Biochemist: What is the target, and where does the binder sit?

Structural biologist: It is a SEC-C motif protein from Hyphomicrobiales, possibly a single domain of it. A 71-residue minibinder lies along one of its loops and reaches neighboring helices and strands. All structures and binding outcomes here are computed, not measured.

Biochemist: The target sequence is: MNCVCGSGKTYDDCCGPLLARTRSAASPEALMRSRYAAYALKDFDYIVETTDPERRDLFDHDVNRAWMEESDFLELRVLGSSEKGSRGTVEFIARFRRGGGPEQSHHERSQFRKARGRWYFSEGEAVD

The starting binder, our first reference, is: DLLKKVIKEFAKKLLPVGRELLEEDPNFTSHKVIRRLRDPETGKDVIVEFTIKNSPSIPLNVVYRIIKRLN

Here is the predicted structure of the unmutated complex.
Amino acid sequence: MNCVCGSGKTYDDCCGPLLARTRSAASPEALMRSRYAAYALKDFDYIVETTDPERRDLFDHDVNRAWMEESDFLELRVLGSSEKGSRGTVEFIARFRRGGGPEQSHHERSQFRKARGRWYFSEGEAVD
Amino acid sequence: DLLKKVIKEFAKKLLPVGRELLEEDPNFTSHKVIRRLRDPETGKDVIVEFTIKNSPSIPLNVVYRIIKRLN
């Protein structure tokens, strides 16, 4: 099965091991793709686990879980990524639909931090 | 450190404010709040900018930065 993250790889060769927690992401892009897959497959625990430990109590878990449950994730297109030391950036466009409503498009540049050998999501910034 | 704890405790209190904003306008993207807080280690104040954000990558979260330290 092709991975929902749109990488062109099978799920088992892409996000599967990450969502199974048998491997950690090797790059900011791999982590971002796995978080997208987690949203699509409704694995909220994975979103919490892959969010920067220092920021986990700074987002509304109930609102996030509800949004995940209500949404259909249609497409992910990674535009670019970079990695410098323990910091990473991934720029992407995601297409989704909330509650059977119209398709929406979100363009973002996300920031990632590596701590104790693991990558974490830190913050997203919309690109206008 | 103690200042970070003070700032994070205030940031957490902004999450309910963000929920109210989202209920009033499901399309809101961000809302900034400026506060003057006391650094418990130095006794001096800092000015902190909090941003309540609503983003598909992590809906309804708060970020912050110190924008000024006072003498």
């Amino acid at each position: 099965m092709n991975c929902v993250c749109g990488s062109g790889k099978t799920y088992d060769d892409c996000c599967g091991p990450l969502l199974a927690r048998t491997r950690s992401a090797a790059s900011p892009e791999a982590l971002m793709r796995s978080r997208y897959a987690a949203y699509a497959l409704k694995d909220f625990d994975y979103i919490v686990e892959t969010t920067d430990p220092e920021r986990r109590d700074l987002f509304d878990h109930d609102v996030n879980r509800a949004w995940m449950e209500e949404s259909d994730f249609l497409e992910l297109r990674v535009l670019g990524s970079s990695e410098k030391g323990s910091r990473g950036t991934v720029e992407f466009i995601a297409r989704f639909r909330r509650g059977g409503g119209p398709e929406q498009s979100h363009h973002e540049r996300s920031q990632f931090r590596k701590a104790r050998g693991r990558w974490y999501f830190s913050e997203g910034e919309a690109v206008d | 450190d103690l200042l970070k704890k003070v700032i994070k405790e205030f940031a957490k209190k902004l999450l309910p404010v963000g929920r109210e904003l989202l209920e009033e306008d499901p399309n809101f993207t961000s809302h900034k709040v400026i506060r003057r807080l006391r650094d418990p280690e130095t006794g001096k104040d800092v000015i902190v900018e909090f941003t309540i954000k609503n983003s598909p990558s992590i809906p309804l979260n708060v970020v912050y930065r110190i924008i000024k330290r006072l003498n």

The first trial changes binder Arg19 to Phe and Ile58 to Thr. Does it retain, exceed or fall short of the reference's predicted binding?

Structural biologist: It is predicted to fall far short. In the reference, Arg19 on the first helix forms a salt bridge with target Asp60, while loop residue Ile58 rests against target Phe59 and Phe121. The variant cannot be placed reliably, so its contacts are unknown, and neither replacement can be blamed alone.

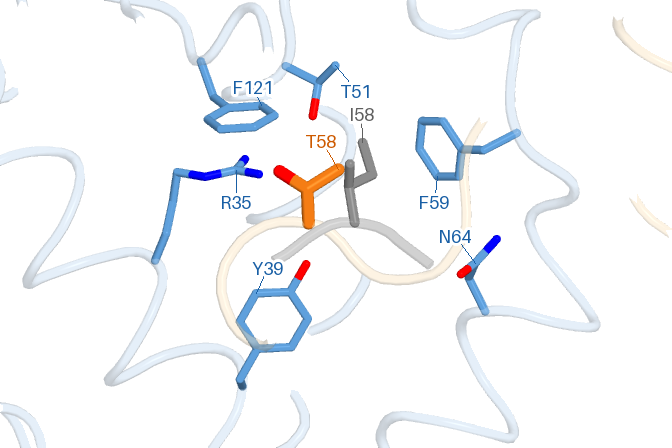
Binder Ile58 to Thr, with the old side chain gray, the new one orange, and target residues including Phe59 and Phe121 blue. Here and below, any dashes link polar atoms that lie close in one sampled model; the description keeps to bonds found in a majority of the models.

Biochemist: How would Lys53 to Tyr, in the binder's second strand, change engagement?

Structural biologist: It weakens predicted engagement. Lysine pairs with target Glu123 and hydrogen-bonds to the backbone of target Gly124. Tyrosine only grazes target Gly124 and Glu125, suggesting that a neutral ring suits this acidic patch less well.

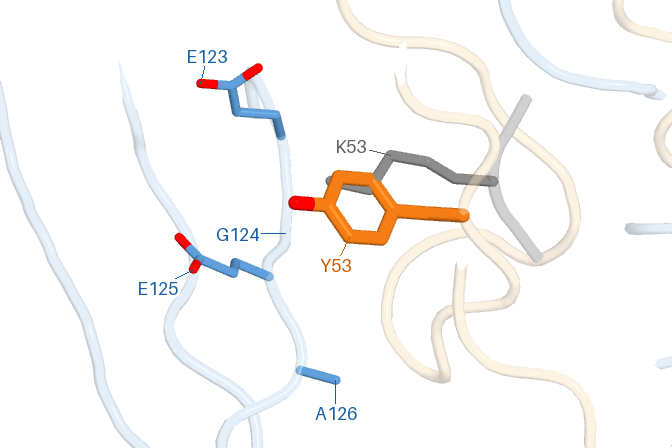
Binder Lys53 to Tyr beside target Glu123, Gly124 and Glu125.

Biochemist: Is binder Arg19 to Ala predicted to bind less well than the reference?

Structural biologist: Yes, much weaker binding is expected. Alanine gives up the salt bridge to target Asp60 and makes no lasting contact, and binder Pro56 loses its packing against target Trp67. Arginine's reach and charge probably help anchor the helix.

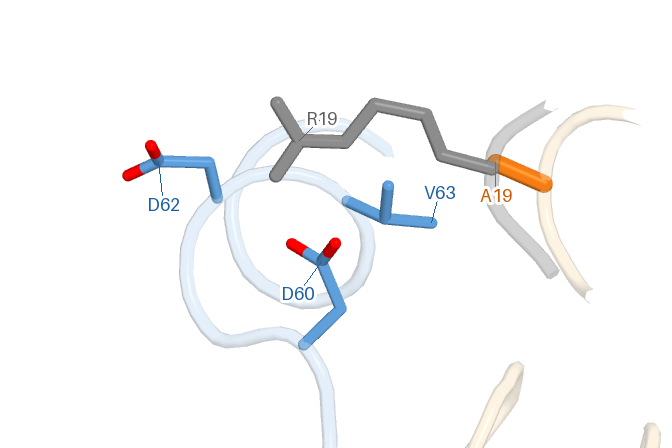
Binder Arg19 to Ala near target Asp60, Asp62 and Val63.

Biochemist: With binder Ile58 to Leu and Leu60 to Met, does modelled binding match, exceed or trail the reference?

Structural biologist: It is predicted to exceed it, and both replacements enter the reference. Binder Leu58 still meets target Phe59 and Phe121. Met60, in the third strand, keeps the backbone hydrogen bond to target Asp60 and lies against target Asp60 and Val63. The unchanged partners do not explain the gain.

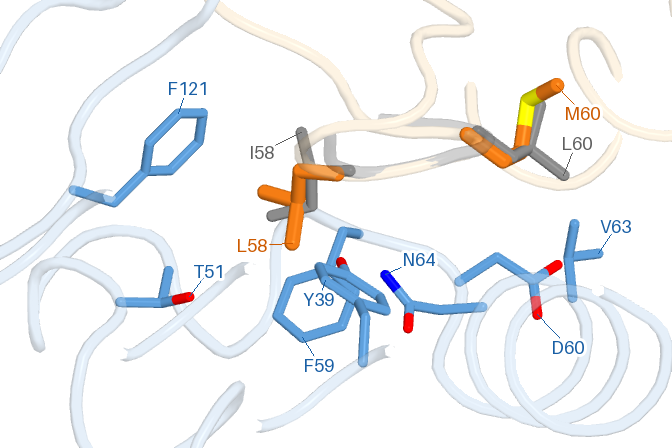
Binder Ile58 to Leu and Leu60 to Met among target Phe59, Asp60, Val63 and Phe121.

Biochemist: What do Leu58 to Phe and Pro59 to Phe, in the binder's loop, do to engagement?

Structural biologist: They greatly weaken it in the model. The ring at binder position 58 keeps target Phe121 but loses target Phe59. The ring replacing proline keeps target Asn64 but loses target Trp67. Binder Lys53 also loses its bridge to target Glu123. Added bulk or lost proline rigidity could be responsible.

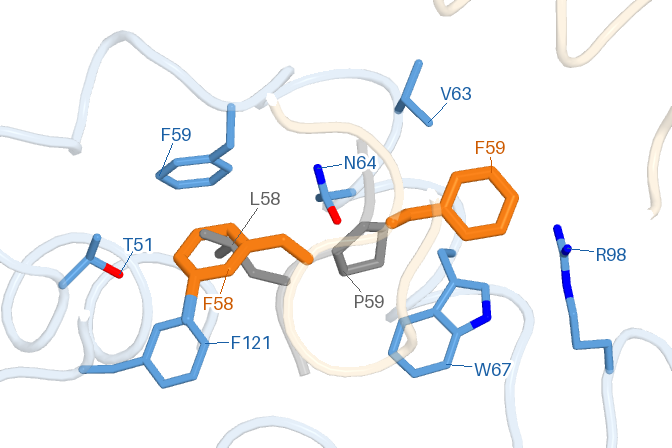
Binder Leu58 to Phe and Pro59 to Phe near target Phe59, Asn64, Trp67 and Phe121.

Biochemist: Is weaker binding to be expected from binder Leu15 to Trp and Asn61 to Arg?

Structural biologist: Yes, far weaker binding is predicted. On the first helix, tryptophan keeps target Leu58 and Phe59 and adds Asp60. On the third strand, arginine keeps target Phe59 and gains a salt bridge to Glu123. However, binder Met60 loses its packing against target Asp60, as does binder Val63 against target Glu123. The larger side chains may unsettle their neighbors.

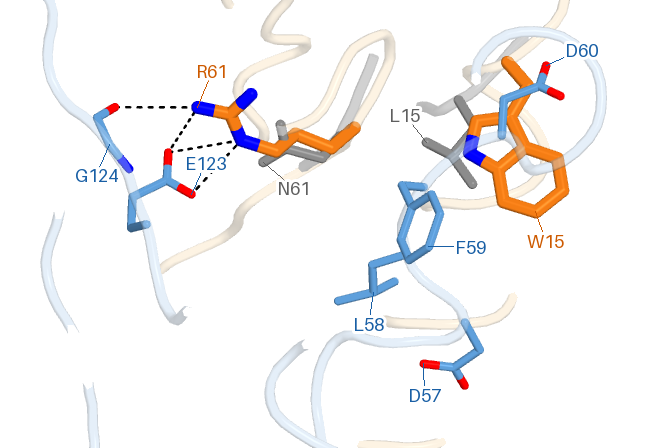
Binder Leu15 to Trp and Asn61 to Arg near target Leu58, Phe59, Asp60 and Glu123.

Biochemist: Does binder Asn61 to Ile keep, raise or lower computed binding?

Structural biologist: It lowers predicted binding. Asparagine touches target Phe59, and isoleucine keeps that contact while adding target Arg55. These contacts leave the decline unexplained.

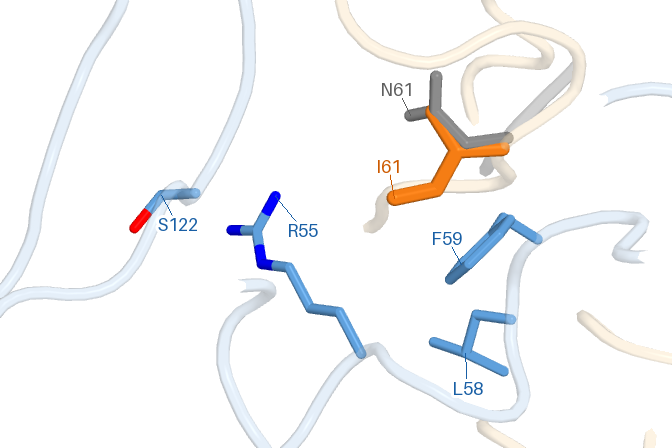
Binder Asn61 to Ile beside target Arg55, Leu58 and Phe59.

Biochemist: How would binder Leu15 to Tyr with Ser57 to Thr affect engagement?

Structural biologist: Modelled engagement drops sharply. Tyrosine hydrogen-bonds to the backbone of target Asp57 and Phe59 but abandons target Leu58. In the loop, threonine keeps serine's hydrogen bonds while trading target Phe121 for Met32 and Phe92. Binder Lys12 also loses its salt bridge to target Asp57. The new contacts apparently fail to repay these losses.

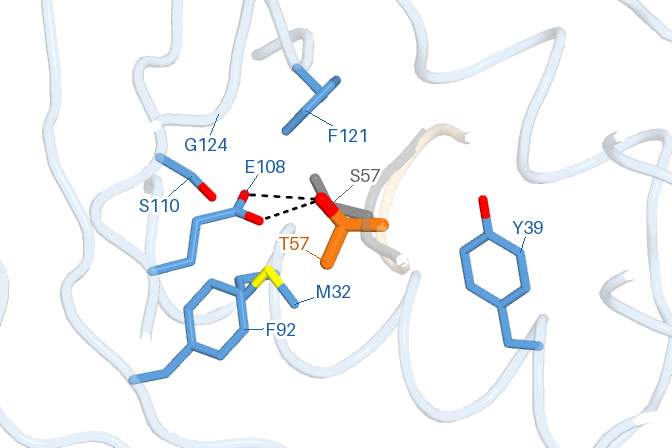
Binder Ser57 to Thr among target Met32, Tyr39, Phe92, Glu108 and Phe121.

Biochemist: Would binder Leu58 to Gly be expected to bind less well than the reference?

Structural biologist: Yes, far less well by prediction. Leucine nestles against target Phe59 and Phe121, whereas glycine merely brushes target Tyr39 and Asn64. Removing the side chain probably empties a hydrophobic pocket and loosens the loop.

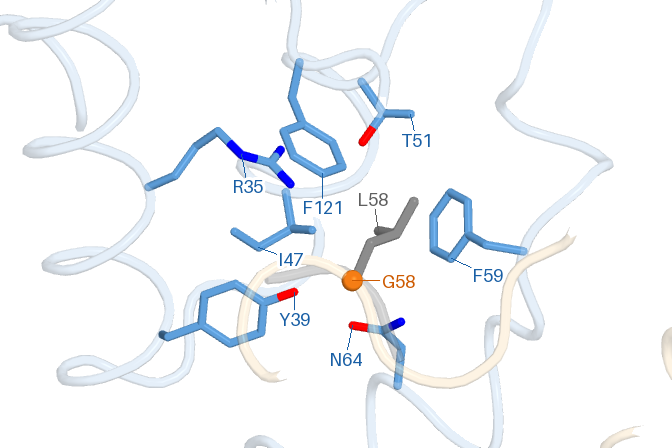
Binder Leu58 to Gly among target Tyr39, Phe59, Asn64 and Phe121.

Biochemist: Do binder Leu58 to Gln and Val63 to Leu leave modelled binding above, below or level with the reference?

Structural biologist: Far below, the prediction says. Glutamine still reaches target Phe59 and Phe121, but its polar amide may be costly to bury there. In the third strand, valine's contact with target Glu123 becomes marginal with leucine, and binder Lys53 loses its bridge to that glutamate. Either replacement could contribute.

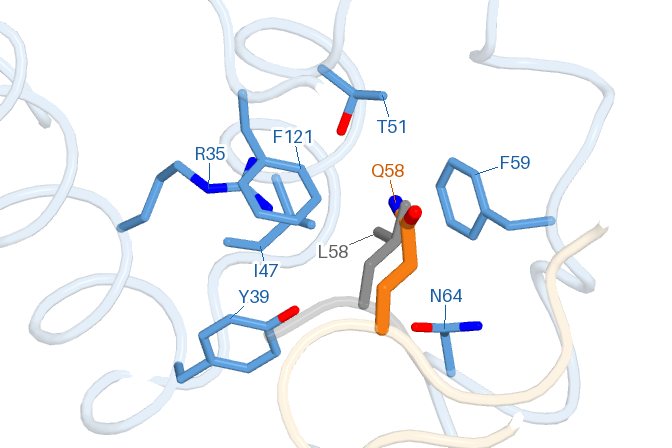
Binder Leu58 to Gln near target Tyr39, Phe59 and Phe121.

Biochemist: How does engagement respond to returning binder Leu58 to Ile?

Structural biologist: It is predicted to weaken. Both isomers contact target Phe59 and Phe121, so the difference is probably shape, since isoleucine branches closer to the backbone. With binder Met60 held constant, this supports a contribution from leucine to the earlier gain.

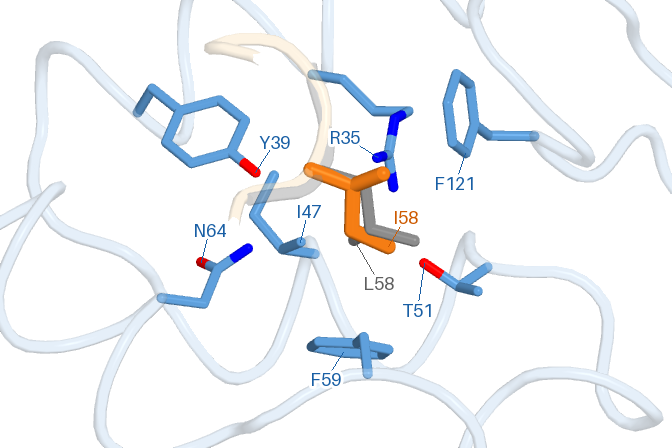
Binder Leu58 to Ile near target Thr51, Phe59 and Phe121.

Biochemist: Is weaker binding expected with Ala11 to Lys and Arg19 to Gln, both on the binder's first helix?

Structural biologist: Yes, a large loss is predicted. In the reference, Ala11 only skims target Leu58, while Arg19 pairs with target Asp60. The variant has no dependable placement. Losing arginine's charge would fit the Arg19 to Ala result, though the added lysine may matter too.

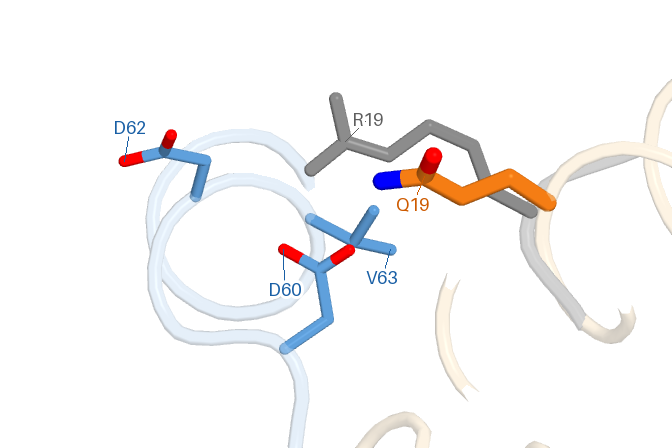
Binder Arg19 to Gln, overlaid on the reference's pose, near target Asp60, Asp62 and Val63.

Biochemist: With binder Met60 to Leu and Asn61 to Leu, is computed binding retained, increased or reduced?

Structural biologist: Predicted binding increases, making this the reference. Binder Leu60 keeps methionine's contacts with target Asp60 and Val63. Where asparagine meets only target Phe59, Leu61 also reaches target Leu58 and Glu123. Broader packing may help, although the replacements are not separated. Isoleucine's result at position 61 suggests that hydrophobicity alone is insufficient.

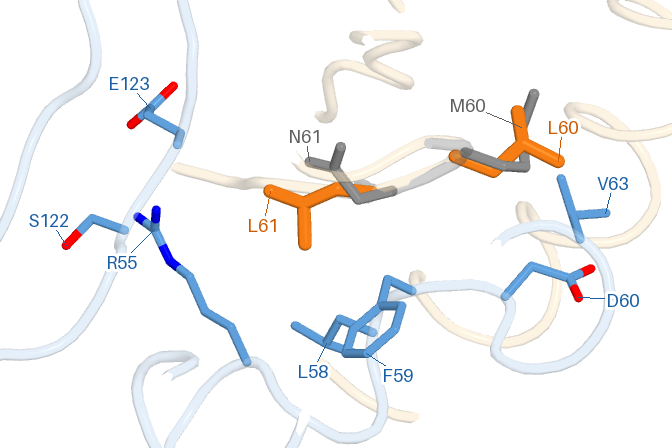
Binder Met60 to Leu and Asn61 to Leu near target Leu58, Phe59, Asp60, Val63 and Glu123.

Biochemist: How would Lys8 to Leu, on the binder's first helix, alter engagement?

Structural biologist: It weakens computed engagement. Leucine preserves contact with target Leu58 but forfeits the salt bridge to target Asp57 and the hydrogen bond to the backbone of target Glu54. Binder Tyr64 also parts from target Leu58. Lysine seems useful for its charged tip as well as its hydrocarbon stem.

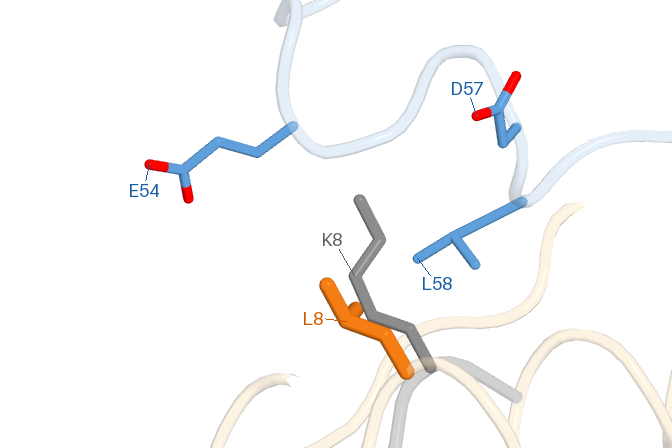
Binder Lys8 to Leu beside target Glu54, Asp57 and Leu58.

Biochemist: Is weaker binding expected from Ser55 to Leu, in the binder's loop?

Structural biologist: No, better binding is expected, and this becomes the reference. Serine hydrogen-bonds to target Glu108, whereas leucine lies against target His106, Gly124 and Glu125. Covering that surface plausibly outweighs a hydrogen bond that water could also supply.

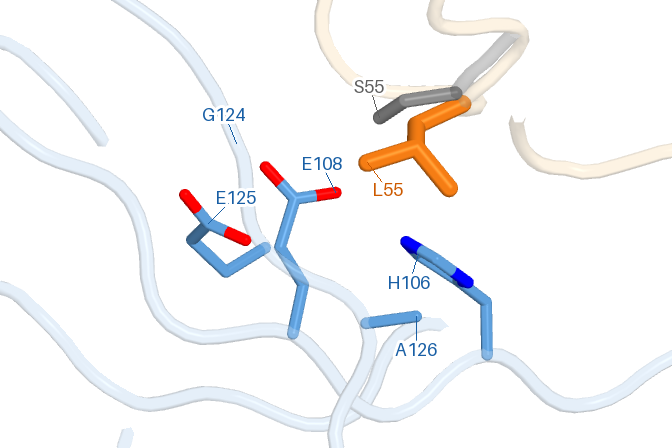
Binder Ser55 to Leu among target His106, Glu108, Gly124 and Glu125.

Biochemist: Does binder Lys53 to Arg with Leu58 to Met equal, surpass or fall short of the reference?

Structural biologist: Its predicted binding falls short. In this reference, Lys53 bridges to target Glu123 and Glu125, and arginine loses the latter. Methionine keeps target Phe59 and Phe121 and adds Thr51. The lost charge pairing or methionine's greater flexibility might account for the decline.

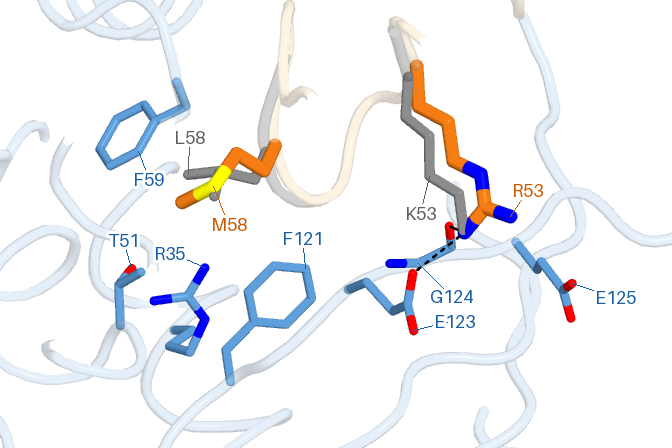
Binder Leu58 to Met and Lys53 to Arg near target Thr51, Phe59, Phe121, Glu123 and Glu125.

Biochemist: What happens to engagement with Leu60 to Tyr and Val62 to Phe, in the binder's third strand?

Structural biologist: It is predicted to weaken greatly. The backbone hydrogen bonds to target Asp60 and Leu58 survive, and phenylalanine adds packing against that leucine. But binder Leu15 loses target Leu58 and Phe59, and binder Arg19 loses the bridge it has to target Asp62 in this reference. One or both rings may displace the helix.

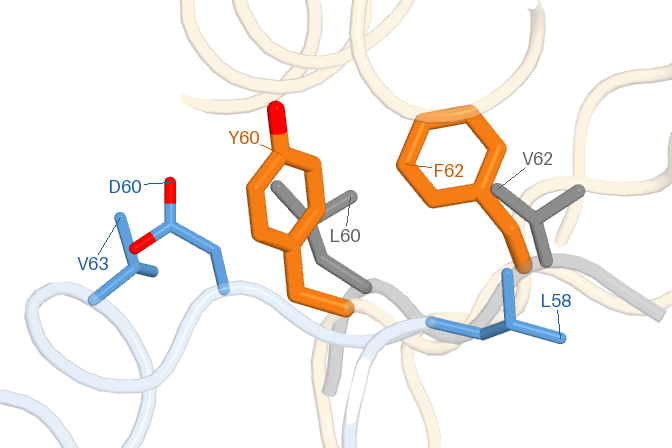
Binder Leu60 to Tyr and Val62 to Phe beside target Leu58, Asp60 and Val63.

Biochemist: Would binder Arg19 to His with Asn27 to Thr be expected to bind less well?

Structural biologist: Yes, much weaker binding is predicted. Arg19 engages target Asp60, Asp62 and Val63, while loop residue Asn27 has no persistent target partner. The variant's position is too uncertain to assign contacts. Histidine is shorter and mostly neutral, a plausible cause, though this trial does not isolate it.

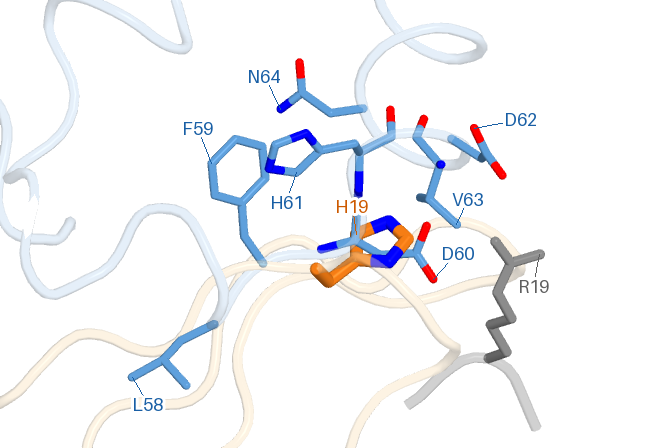
Binder Arg19 to His, overlaid on the reference's pose, near target Asp60, Asp62 and Val63.

Biochemist: Which design comes out best overall?

Structural biologist: The one carrying Ser55 to Leu, Ile58 to Leu and Asn61 to Leu, with position 60 back at its original leucine. It is predicted to bind far better than the start, and its interface is modelled with confidence.

Its sequence is: DLLKKVIKEFAKKLLPVGRELLEEDPNFTSHKVIRRLRDPETGKDVIVEFTIKNLPSLPLLVVYRIIKRLN

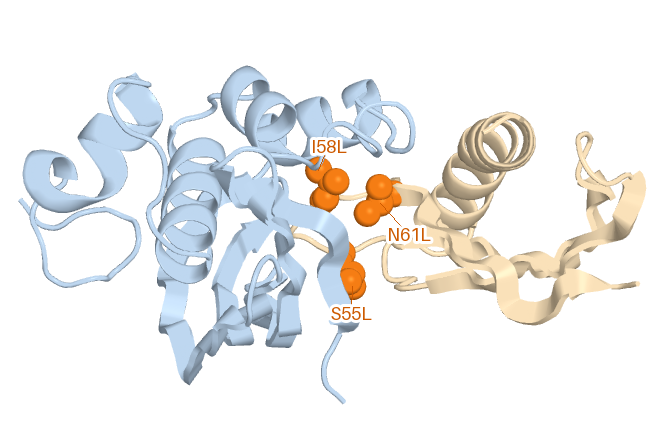
The final complex, with the target pale blue, the binder pale orange, and side chains that differ from the start as orange spheres.

Biochemist: What does this target want from a binder?

Structural biologist: The predictions favor closely fitting aliphatic side chains bordered by positive charges. In the binder's loop, they prefer leucine at 58, against target Phe59 and Phe121, and leucine at 55, against target His106. Nearby, binder Pro56 and Pro59 meet target Trp67, and Ser57 hydrogen-bonds to target Arg35, Tyr39 and Glu108. Binder Leu60 and Val62 pair with the backbone of target Asp60 and Leu58, while binder Leu15 and Leu61 cover target Leu58 and Phe59.

Around that core, the favored binder charges are Arg19 for target Asp60 and Asp62, Lys8 for target Asp57, and Lys53 for target Glu123 and Glu125.

The predictions disfavor removing those charges, glycine at binder position 58, and isoleucine at 58 or 61. Polar residues at 58 and aromatic rings at 15, 58, 59, 60 or 62 also look best avoided, though that evidence comes only from paired replacements.